# Binder mutations against 5'-deoxynucleotidase: questions and predictions

The target is 5'-deoxynucleotidase from Candidatus Woesearchaeota.

Target sequence: MKMNINEEMRNLHQLFLLKEVDRRGLVKNRPESSAEHTWSCMILAQYFLPKVSQFLDEKKVMRMLLYHDVIEIEAGDTFVFDDNLTSEQRKKEYSALEKMRKRIPKSLSHDFISIWKEFDENSTPEAKFCQAIDKLDPMIQSAFSKDEWKKNGITEKKLRQKKQHYLEPFPEMKLFFEELIKYAKKNRYF

Starting binder sequence: SLEEVIDKLSKKAKNAKTYEELAKVIEEAIEALEEYARSSGDSEKLEEAVWRLNKVLKERAFKIIKKDPEVRRQFEELLRRKNKLVLKILRKQ

Folding the sequences together gives this model.
Amino acid sequence: MKMNINEEMRNLHQLFLLKEVDRRGLVKNRPESSAEHTWSCMILAQYFLPKVSQFLDEKKVMRMLLYHDVIEIEAGDTFVFDDNLTSEQRKKEYSALEKMRKRIPKSLSHDFISIWKEFDENSTPEAKFCQAIDKLDPMIQSAFSKDEWKKNGITEKKLRQKKQHYLEPFPEMKLFFEELIKYAKKNRYF
Amino acid sequence: SLEEVIDKLSKKAKNAKTYEELAKVIEEAIEALEEYARSSGDSEKLEEAVWRLNKVLKERAFKIIKKDPEVRRQFEELLRRKNKLVLKILRKQ
Repeated sequence: MKMNINEEMRNLHQLFLLKEVDRRGLVKNRPESSAEHTWSCMILAQYFLPKVSQFLDEKKVMRMLLYHDVIEIEAGDTFVFDDNLTSEQRKKEYSALEKMRKRIPKSLSHDFISIWKEFDENSTPEAKFCQAIDKLDPMIQSAFSKDEWKKNGITEKKLRQKKQHYLEPFPEMKLFFEELIKYAKKNRYF
Repeated sequence: SLEEVIDKLSKKAKNAKTYEELAKVIEEAIEALEEYARSSGDSEKLEEAVWRLNKVLKERAFKIIKKDPEVRRQFEELLRRKNKLVLKILRKQ
């Protein structure tokens, strides 16, 4: 069977479209892309993997973070503090999962499905770690990008309601979570 | 210094051939950290040394601890106890 290199390159490019998905957070004067968020999540994972007490499959963690937002190419990014989109966004995510499965190289599609579902189900230690990373990353970005939380109506109470429980299994990361909240209060970002 | 003690424990962990040898390294680290926590010590080099020890312990454990869930749980519990002491020391600073 002969490989079609041009078709493989087009299918790989479907994954690269994550660079075009806009998040509400800013990088200088533009929206952060989901690809940039993914990159900084992987930096945080490299930082925290040696520190947490859990014995995690590090290759799976890195692969899970790499793919965790790929469905946003189809579904768009969801701002975690938008309460009124939860069930509708869920339907969009499962539809996007099926559409992405068909658009990417077949050698990657099974891994993508299974790793995304594991992340979403949030039952394994690796998924819990990746969810915690995913919740902490935007806090670091926002703490050093002025006015984002206040402009979006984010209070300390709402931030803790949405994110704190993800950090509870990881005292090492929760220390950062608490220090970031202290920093935001001192600088009146709430 | 405590950071030198921790670095010596990293060398022991790197050469460990059994889980029992790794567990002993962690227990010795816990004892040293408990003694340090009772004193008013303060060191940035200590933090780097303790996280370096964690990395070595996990890398070696990956090669020694097969898929035994009970041994894996025991290892994680020892690390959790050690990490709790480390965080207690760091919060005093």

Every structure and every binding effect here is computed, not measured, so experiments could well tell a different story.

## R72→M / F75→W

Both residues sit on the binder's helix 4. R72 hydrogen-bonds to the backbone of target F55 and rests against that residue, while F75 makes only slight contact with it. If R72→M / F75→W were the only difference from the current lead, would binding remain the same?

Prediction: No, it would decrease, and by a large margin. The lead is unchanged.

The model finds no trustworthy placement for this mutant, so there are no new contacts to read. Methionine cannot replace arginine's charge or its side-chain hydrogen bond, which may be part of the problem, but the pair does not show which mutation matters more.

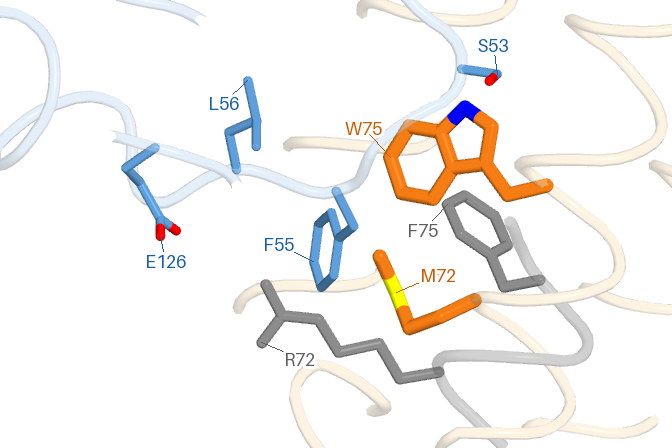
Close-up of R72→M / F75→W laid onto the earlier design's pose, with the old side chains gray, the new ones orange and target residues S53, F55, L56 and E126 blue. Dashes in these pictures mark polar contacts in a single prediction; only those that persist from model to model count as bonds in the text.

## N83→E

N83, on helix 4, hydrogen-bonds to the backbone of target K51 and also to target E172. I only have budget for mutants that improve binding. Does N83→E qualify?

Prediction: It doesn't; binding goes down, and far down. The lead is unchanged.

Here too the modelled pose is too uncertain to interpret. A plausible reason is charge: the neutral asparagine sits beside the acidic E172, and glutamate would put a second negative charge there.

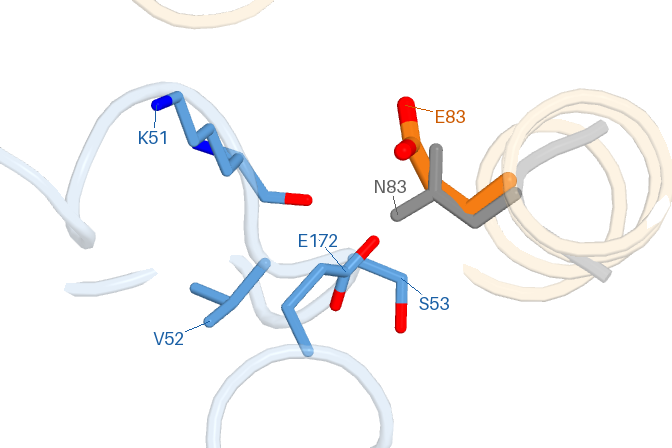
Close-up of N83→E, with target residues K51, V52, S53 and E172.

## L79→N

L79, on helix 4, lies against target S53. With L79→N, is binding to the target tightened or loosened?

Prediction: Loosened, by the look of it. The lead is unchanged.

N79 still touches S53 and even gains a hydrogen bond to its backbone. Nearby, N54 and K58 pick up contacts with V52 and S53, but E76 loses its hydrogen bond to the backbone of F55. The likely lesson is that a new polar contact need not repay the loss of a greasy side chain.

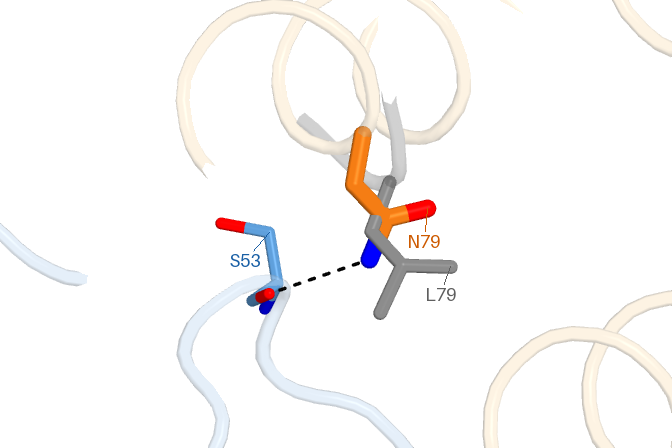
Close-up of L79→N, with target residue S53.

## A61→S / F62→L

These neighbors on helix 3 both lie against target F55. Is the A61→S / F62→L mutant an improvement over the current lead for binding the target?

Prediction: No, it's a step backward. The lead is unchanged.

S61 keeps its contact with F55, but L62 now only grazes it, while F75 moves into fuller contact. Leucine is smaller than phenylalanine and has no aromatic ring, which may explain the weaker touch. The two mutations come together, so neither can be blamed alone.

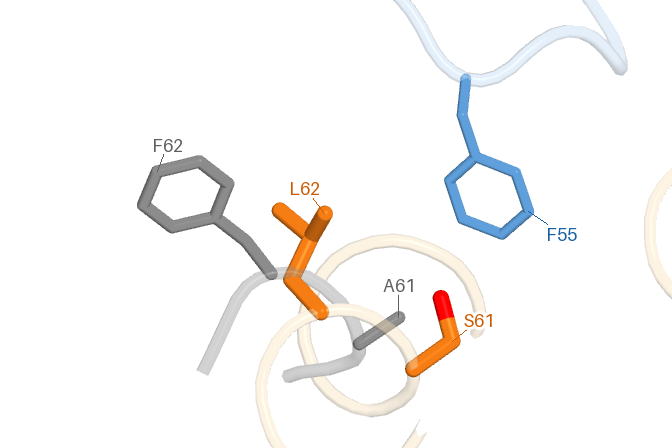
Close-up of A61→S / F62→L, with target residue F55.

## L79→I / L87→N

Both leucines are on helix 4. L79 lies against target S53, and L87, further along, against P171 and E172. Would L79→I / L87→N likely compromise the hold of the binder on the target?

Prediction: Yes, likely compromising it. The lead is unchanged.

I79 keeps its contact with S53, whereas N87 has no lasting contact with the target. K58, F62 and I65 gain contacts around D57 and F55, yet N54 loses its hydrogen bond to the backbone of K51 and N83 loses the one to E172. Polar asparagine is probably a poor stand-in for leucine beside P171, though the pair leaves the blame unsettled.

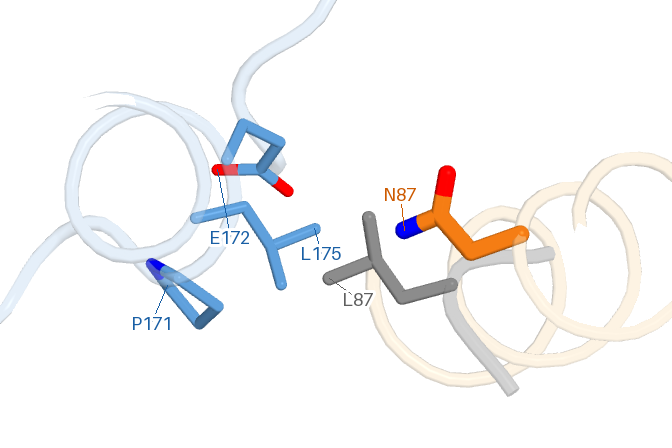
Close-up of the L87→N mutation, with target residues P171, E172 and L175.

## S40→G

S40 sits in a loop of the binder and has no lasting contact with the target. If S40→G were the only difference from the current lead, would binding remain the same?

Prediction: No, it would increase. G40 is carried forward into a new lead.

G40 does not touch the target either, and no other contact changes. The contacts therefore do not explain the gain. Glycine is more flexible than serine, so an effect on the binder's own loop is possible, but that is only a guess.

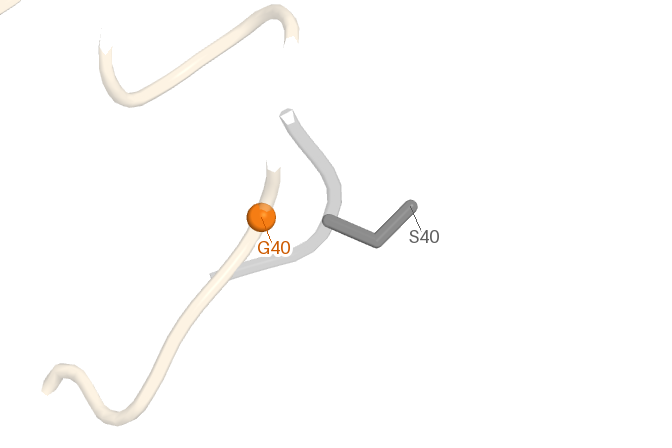
Close-up of S40→G, where no target residue is close enough to be drawn.

## K24→E / F62→Q

K24, on helix 2, is away from the target. F62, on helix 3, lies against target F55. I only have budget for mutants that improve binding. Does K24→E / F62→Q qualify?

Prediction: It doesn't; binding is flat. The lead is unchanged.

E24 remains clear of the target, and Q62 still rests against F55. Glutamine's side chain is long enough to keep that contact, which may be why so little changes. Position 62 seems less demanding than its aromatic residue suggests, unless K24→E masks a cost.

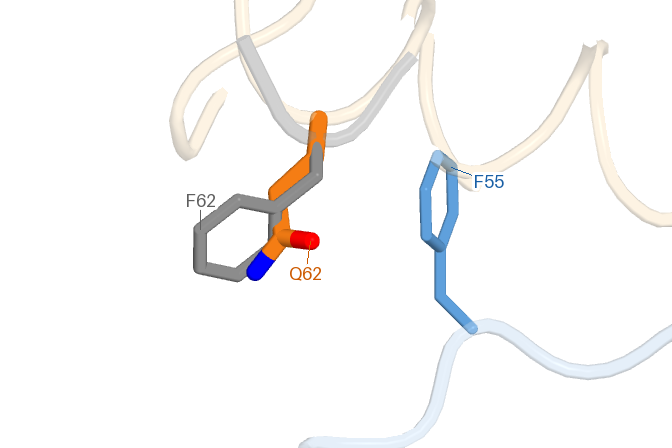
Close-up of the F62→Q mutation, with target residue F55.

## N54→L / K66→T

N54, on helix 3, hydrogen-bonds to the backbone of target P50 and K51. K66, on the same helix, has no lasting target contact. With N54→L / K66→T, is binding to the target tightened or loosened?

Prediction: Loosened, by the look of it, and severely. The lead is unchanged.

The model cannot place this mutant with any confidence. Leucine's side chain cannot form hydrogen bonds, so the links to P50 and K51 could not survive in their old form. That makes N54→L the more likely culprit, though K66→T is not tested separately.

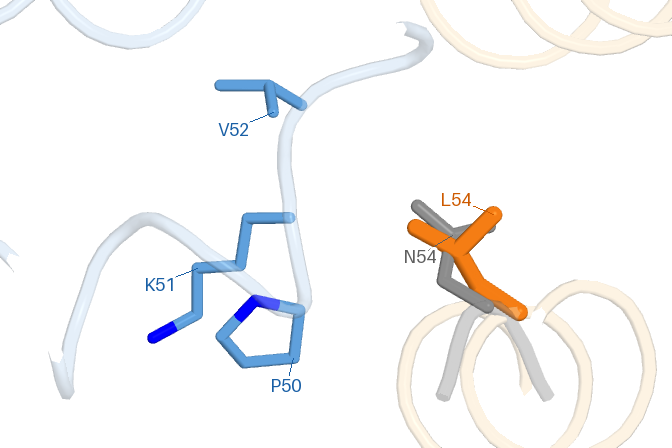
Close-up of the N54→L mutation, with target residues P50, K51 and V52.

## R60→Q / R80→K

R60, on helix 3, has no lasting contact with the target. R80, on helix 4, makes only slight contact with target S53. Is the R60→Q / R80→K mutant an improvement over the current lead for binding the target?

Prediction: Yes, an improvement. Q60 and K80 are both carried forward.

Neither new residue changes its own relationship to the target: Q60 stays clear and K80 still only skims S53. The visible gains are at K58, which now touches P50 and F55 and hydrogen-bonds to the backbone of Q54. How the mutations lead to that is not clear from the contacts, and the pair does not separate their effects.

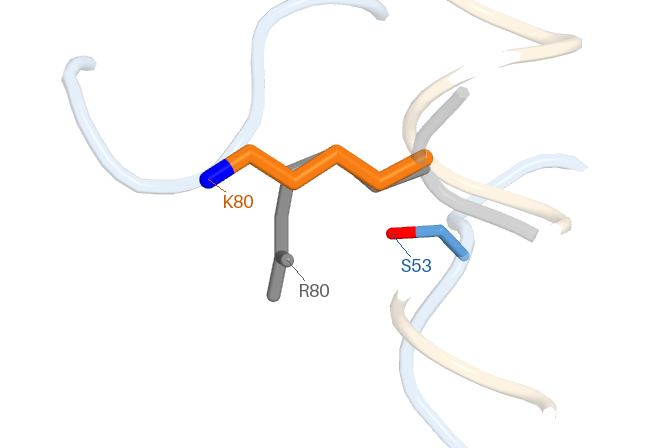
Close-up of the R80→K mutation, with target residue S53.

## N54→Q / L87→N

N54 hydrogen-bonds to the backbone of target P50 and K51. L87 lies against P171, E172 and L175. Would N54→Q / L87→N likely compromise the hold of the binder on the target?

Prediction: Yes, likely compromising it, and badly. The lead is unchanged.

Q54 keeps a hydrogen bond to the backbone of P50 but merely rests against K51. N87 has just a faint contact with L175, and R91 loses its own contact there. Glutamine has the same amide group as asparagine on a longer chain, so length may matter at position 54, but the loss of L87 clouds the verdict.

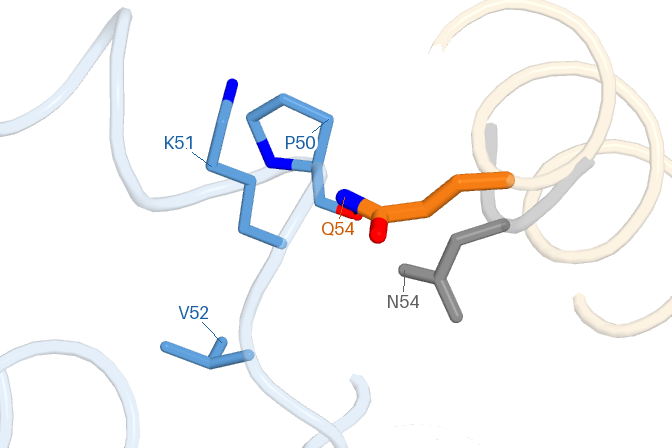
Close-up of the N54→Q mutation, with target residues P50, K51 and V52.

## K58→V / F62→I

Both are on helix 3. K58 hydrogen-bonds to the backbone of target L49, V52 and Q54 and touches P50 and F55. F62 lies against F55. If K58→V / F62→I were the only difference from the current lead, would binding remain the same?

Prediction: No, it would decrease greatly. The lead is unchanged.

V58 keeps only the contact with F55, and I62 also stays against F55. N54 exchanges its hydrogen bond to K51 for one to V52, K55 reaches P50, and E76 loses its contact with Q54 and its hydrogen bond to F55. Valine cannot make lysine's hydrogen bonds, which probably accounts for much of the loss, though F62→I may contribute.

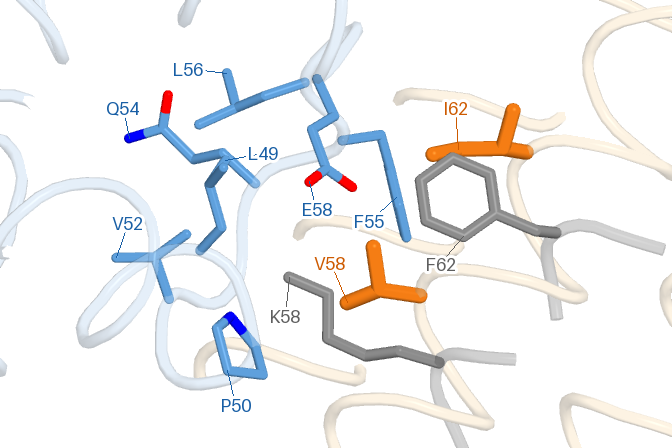
Close-up of K58→V / F62→I, with target residues L49, P50, V52, Q54, F55, L56 and E58.

## F75→M / K80→A

Both are on helix 4. In the current lead, F75 lies against target F55, and K80 makes slight contact with S53. I only have budget for mutants that improve binding. Does F75→M / K80→A qualify?

Prediction: It doesn't; binding goes down, by a large margin. The lead is unchanged.

M75 still rests against F55 and A80 still grazes S53, so the local contacts do not explain the drop. The damage appears elsewhere: W51 loses K51, N54 loses its hydrogen bonds to P50 and K51, and R91 ends up near target K182, where like charges should repel. Which mutation sets this off is unresolved.

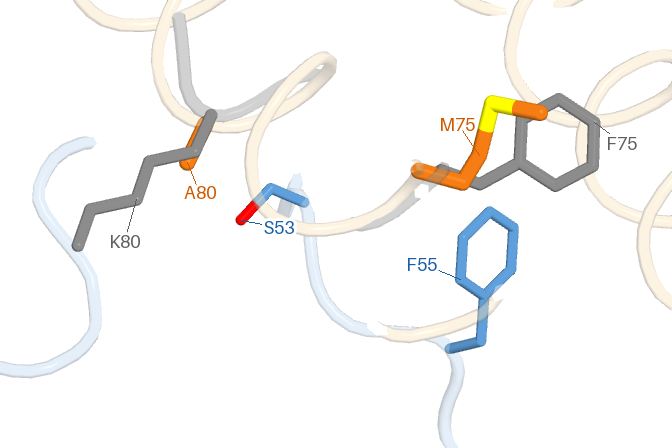
Close-up of F75→M / K80→A, with target residues S53 and F55.

## I6→L

I6, on helix 1, has no lasting contact with the target. With I6→L, is binding to the target tightened or loosened?

Prediction: Seemingly neither. The lead is unchanged.

L6 also stays clear of the target. Isoleucine and leucine are alike in size and greasiness, so a flat result away from the interface is unsurprising.

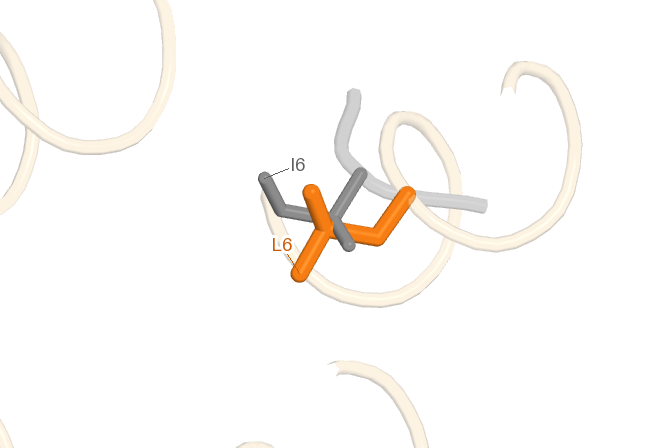
Close-up of I6→L, where no target residue is close enough to be drawn.

## F75→W

F75 lies against target F55, and this time it changes alone. Is the F75→W mutant an improvement over the current lead for binding the target?

Prediction: No, it's a step backward. The lead is unchanged.

W75 still contacts F55, but N54 loses its hydrogen bond to the backbone of P50, and K58 and L79 both lose contact with F55. Tryptophan is bulkier than phenylalanine, so it may be crowding its neighbors. Being aromatic is evidently not enough here.

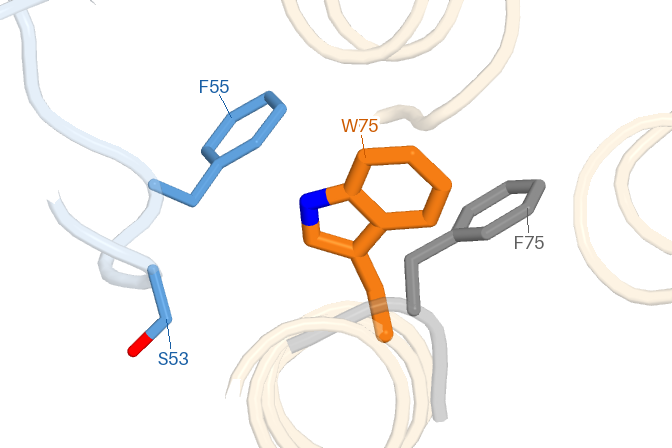
Close-up of F75→W, with target residues S53 and F55.

## K58→T / E76→Y

K58, on helix 3, hydrogen-bonds to the backbone of target L49, V52 and Q54 and touches P50 and F55. E76, on helix 4, touches Q54 and F55 and hydrogen-bonds to the backbone of F55. Would K58→T / E76→Y likely compromise the hold of the binder on the target?

Prediction: Yes, likely compromising it, and heavily. The lead is unchanged.

No reliable pose emerges, so the new contacts are unknown. Threonine is much shorter than lysine and uncharged, and probably cannot cover the same stretch of loop. E76→Y could be just as harmful; the pair cannot say.

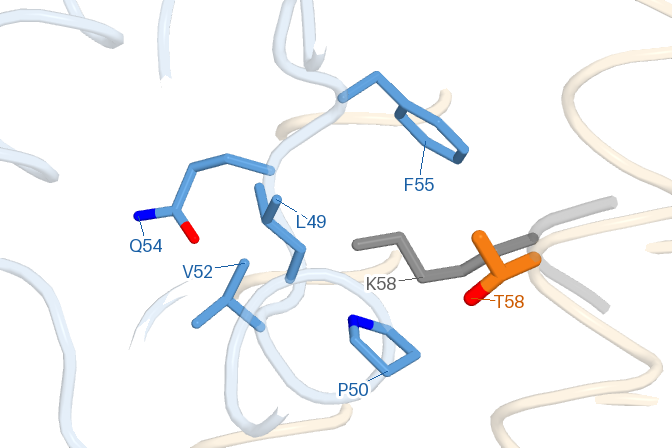
Close-up of the K58→T mutation laid onto the earlier design's pose, with target residues L49, P50, V52, Q54 and F55.

## E47→S / R72→K

E47, on helix 3, has no lasting contact with the target. R72, on helix 4, hydrogen-bonds to the backbone of target F55 and rests against it. If E47→S / R72→K were the only difference from the current lead, would binding remain the same?

Prediction: No, it would increase. S47 and K72 are both carried forward.

S47 stays clear of the target, while K72 keeps both the hydrogen bond and the contact with F55. Lysine preserves arginine's positive charge, which fits the interaction surviving. The source of the extra predicted binding is not visible in the contacts, and the credit cannot be divided.

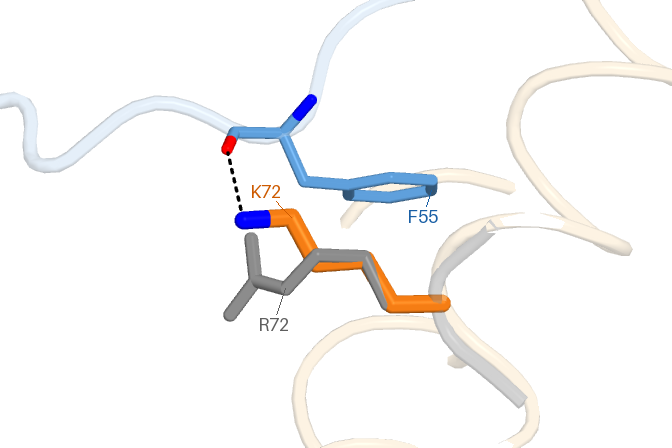
Close-up of the R72→K mutation, with target residue F55.

## W51→E / N54→V

Both are on helix 3. W51 lies against target K51, and N54 hydrogen-bonds to the backbone of P50 in the current lead. I only have budget for mutants that improve binding. Does W51→E / N54→V qualify?

Prediction: It doesn't; binding goes down, far down. The lead is unchanged.

E51 stays against target K51 and forms a salt bridge with it, but V54 has only a faint contact with P50 and K51. K58 also loses P50, and L87 loses L175. Valine cannot hydrogen-bond through its side chain, and the new salt bridge evidently does not make up the difference.

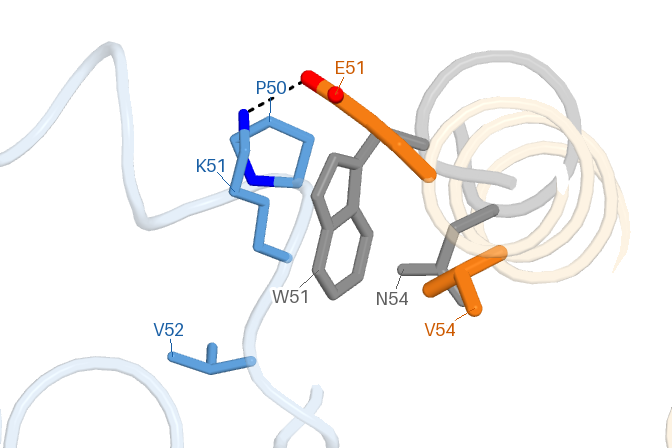
Close-up of W51→E / N54→V, with target residues P50, K51 and V52.

## N54→V

Now the same valine is tried with W51 left in place. N54 hydrogen-bonds to the backbone of target P50. With N54→V, is binding to the target tightened or loosened?

Prediction: Loosened, by the look of it. The lead is unchanged.

V54 only skims P50 and K51. K82 gains a hydrogen bond to S53 and a salt bridge with E172, but N83 loses its hydrogen bonds to K51 and E172, and L87 loses P171. The missing side-chain hydrogen bond is the likely cause. The drop is milder than with W51→E added, which suggests that replacing the tryptophan carries a cost of its own.

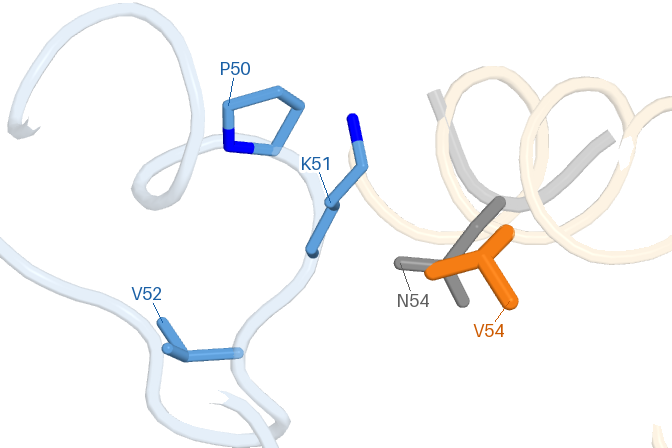
Close-up of N54→V, with target residues P50, K51 and V52.

## The overall best

The best design is the lead carrying S40→G, R60→Q / R80→K and E47→S / R72→K. It is predicted to bind far better than the starting design, with a confidently modelled interface.

Final binder sequence: SLEEVIDKLSKKAKNAKTYEELAKVIEEAIEALEEYARSGGDSEKLSEAVWRLNKVLKEQAFKIIKKDPEVKRQFEELLKRKNKLVLKILRKQ

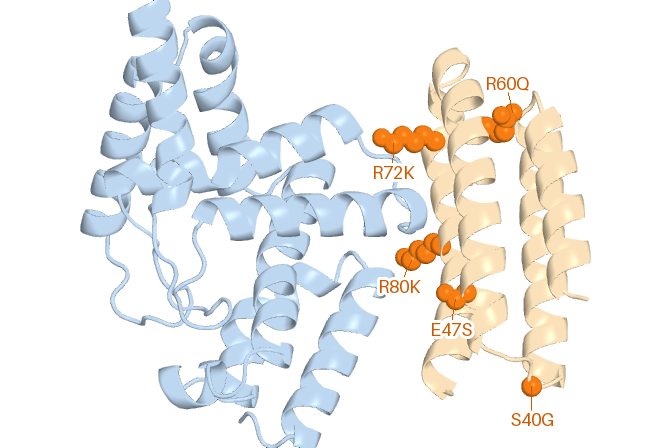
The whole final complex, with the target pale blue, the binder pale orange and the side chains that differ from the start shown as orange spheres.

## What this target wants from a binder

The predictions favor a binder that grips the target's loop from L49 to F55 with helices 3 and 4, then extends helix 4 toward P171, E172 and L175.

Along the loop, they favor side chains that hydrogen-bond to its backbone. N54 is the clearest case: valine alone weakens predicted binding, and the leucine and glutamine mutants, each with a second mutation, fare far worse. K58 looks equally important, since both mutants lacking it fall far behind, though never with K58 changed alone. At position 72, lysine serves in an improved design, while methionine appears in a poor one; a positive charge seems to suit the spot. N83 is best left neutral, as glutamate beside E172 is predicted to be very harmful.

Around F55 and S53, the predictions favor greasy side chains of the right size. F75 tolerates neither tryptophan nor, in a paired mutant, methionine. L79 loses out to asparagine despite an added hydrogen bond. F62 appears more forgiving, since glutamine there leaves binding flat. At the far end, L87 suits its surroundings, and both mutants with asparagine there do worse, always alongside another mutation. W51 also seems worth keeping, even against a salt bridge.

What to avoid, then, is removing hydrogen bonds to the loop, adding negative charge near E172, and trusting one new polar contact to repay lost packing. Some predicted gains come with mutations that barely touch the target or miss it entirely, and the contacts leave those unexplained.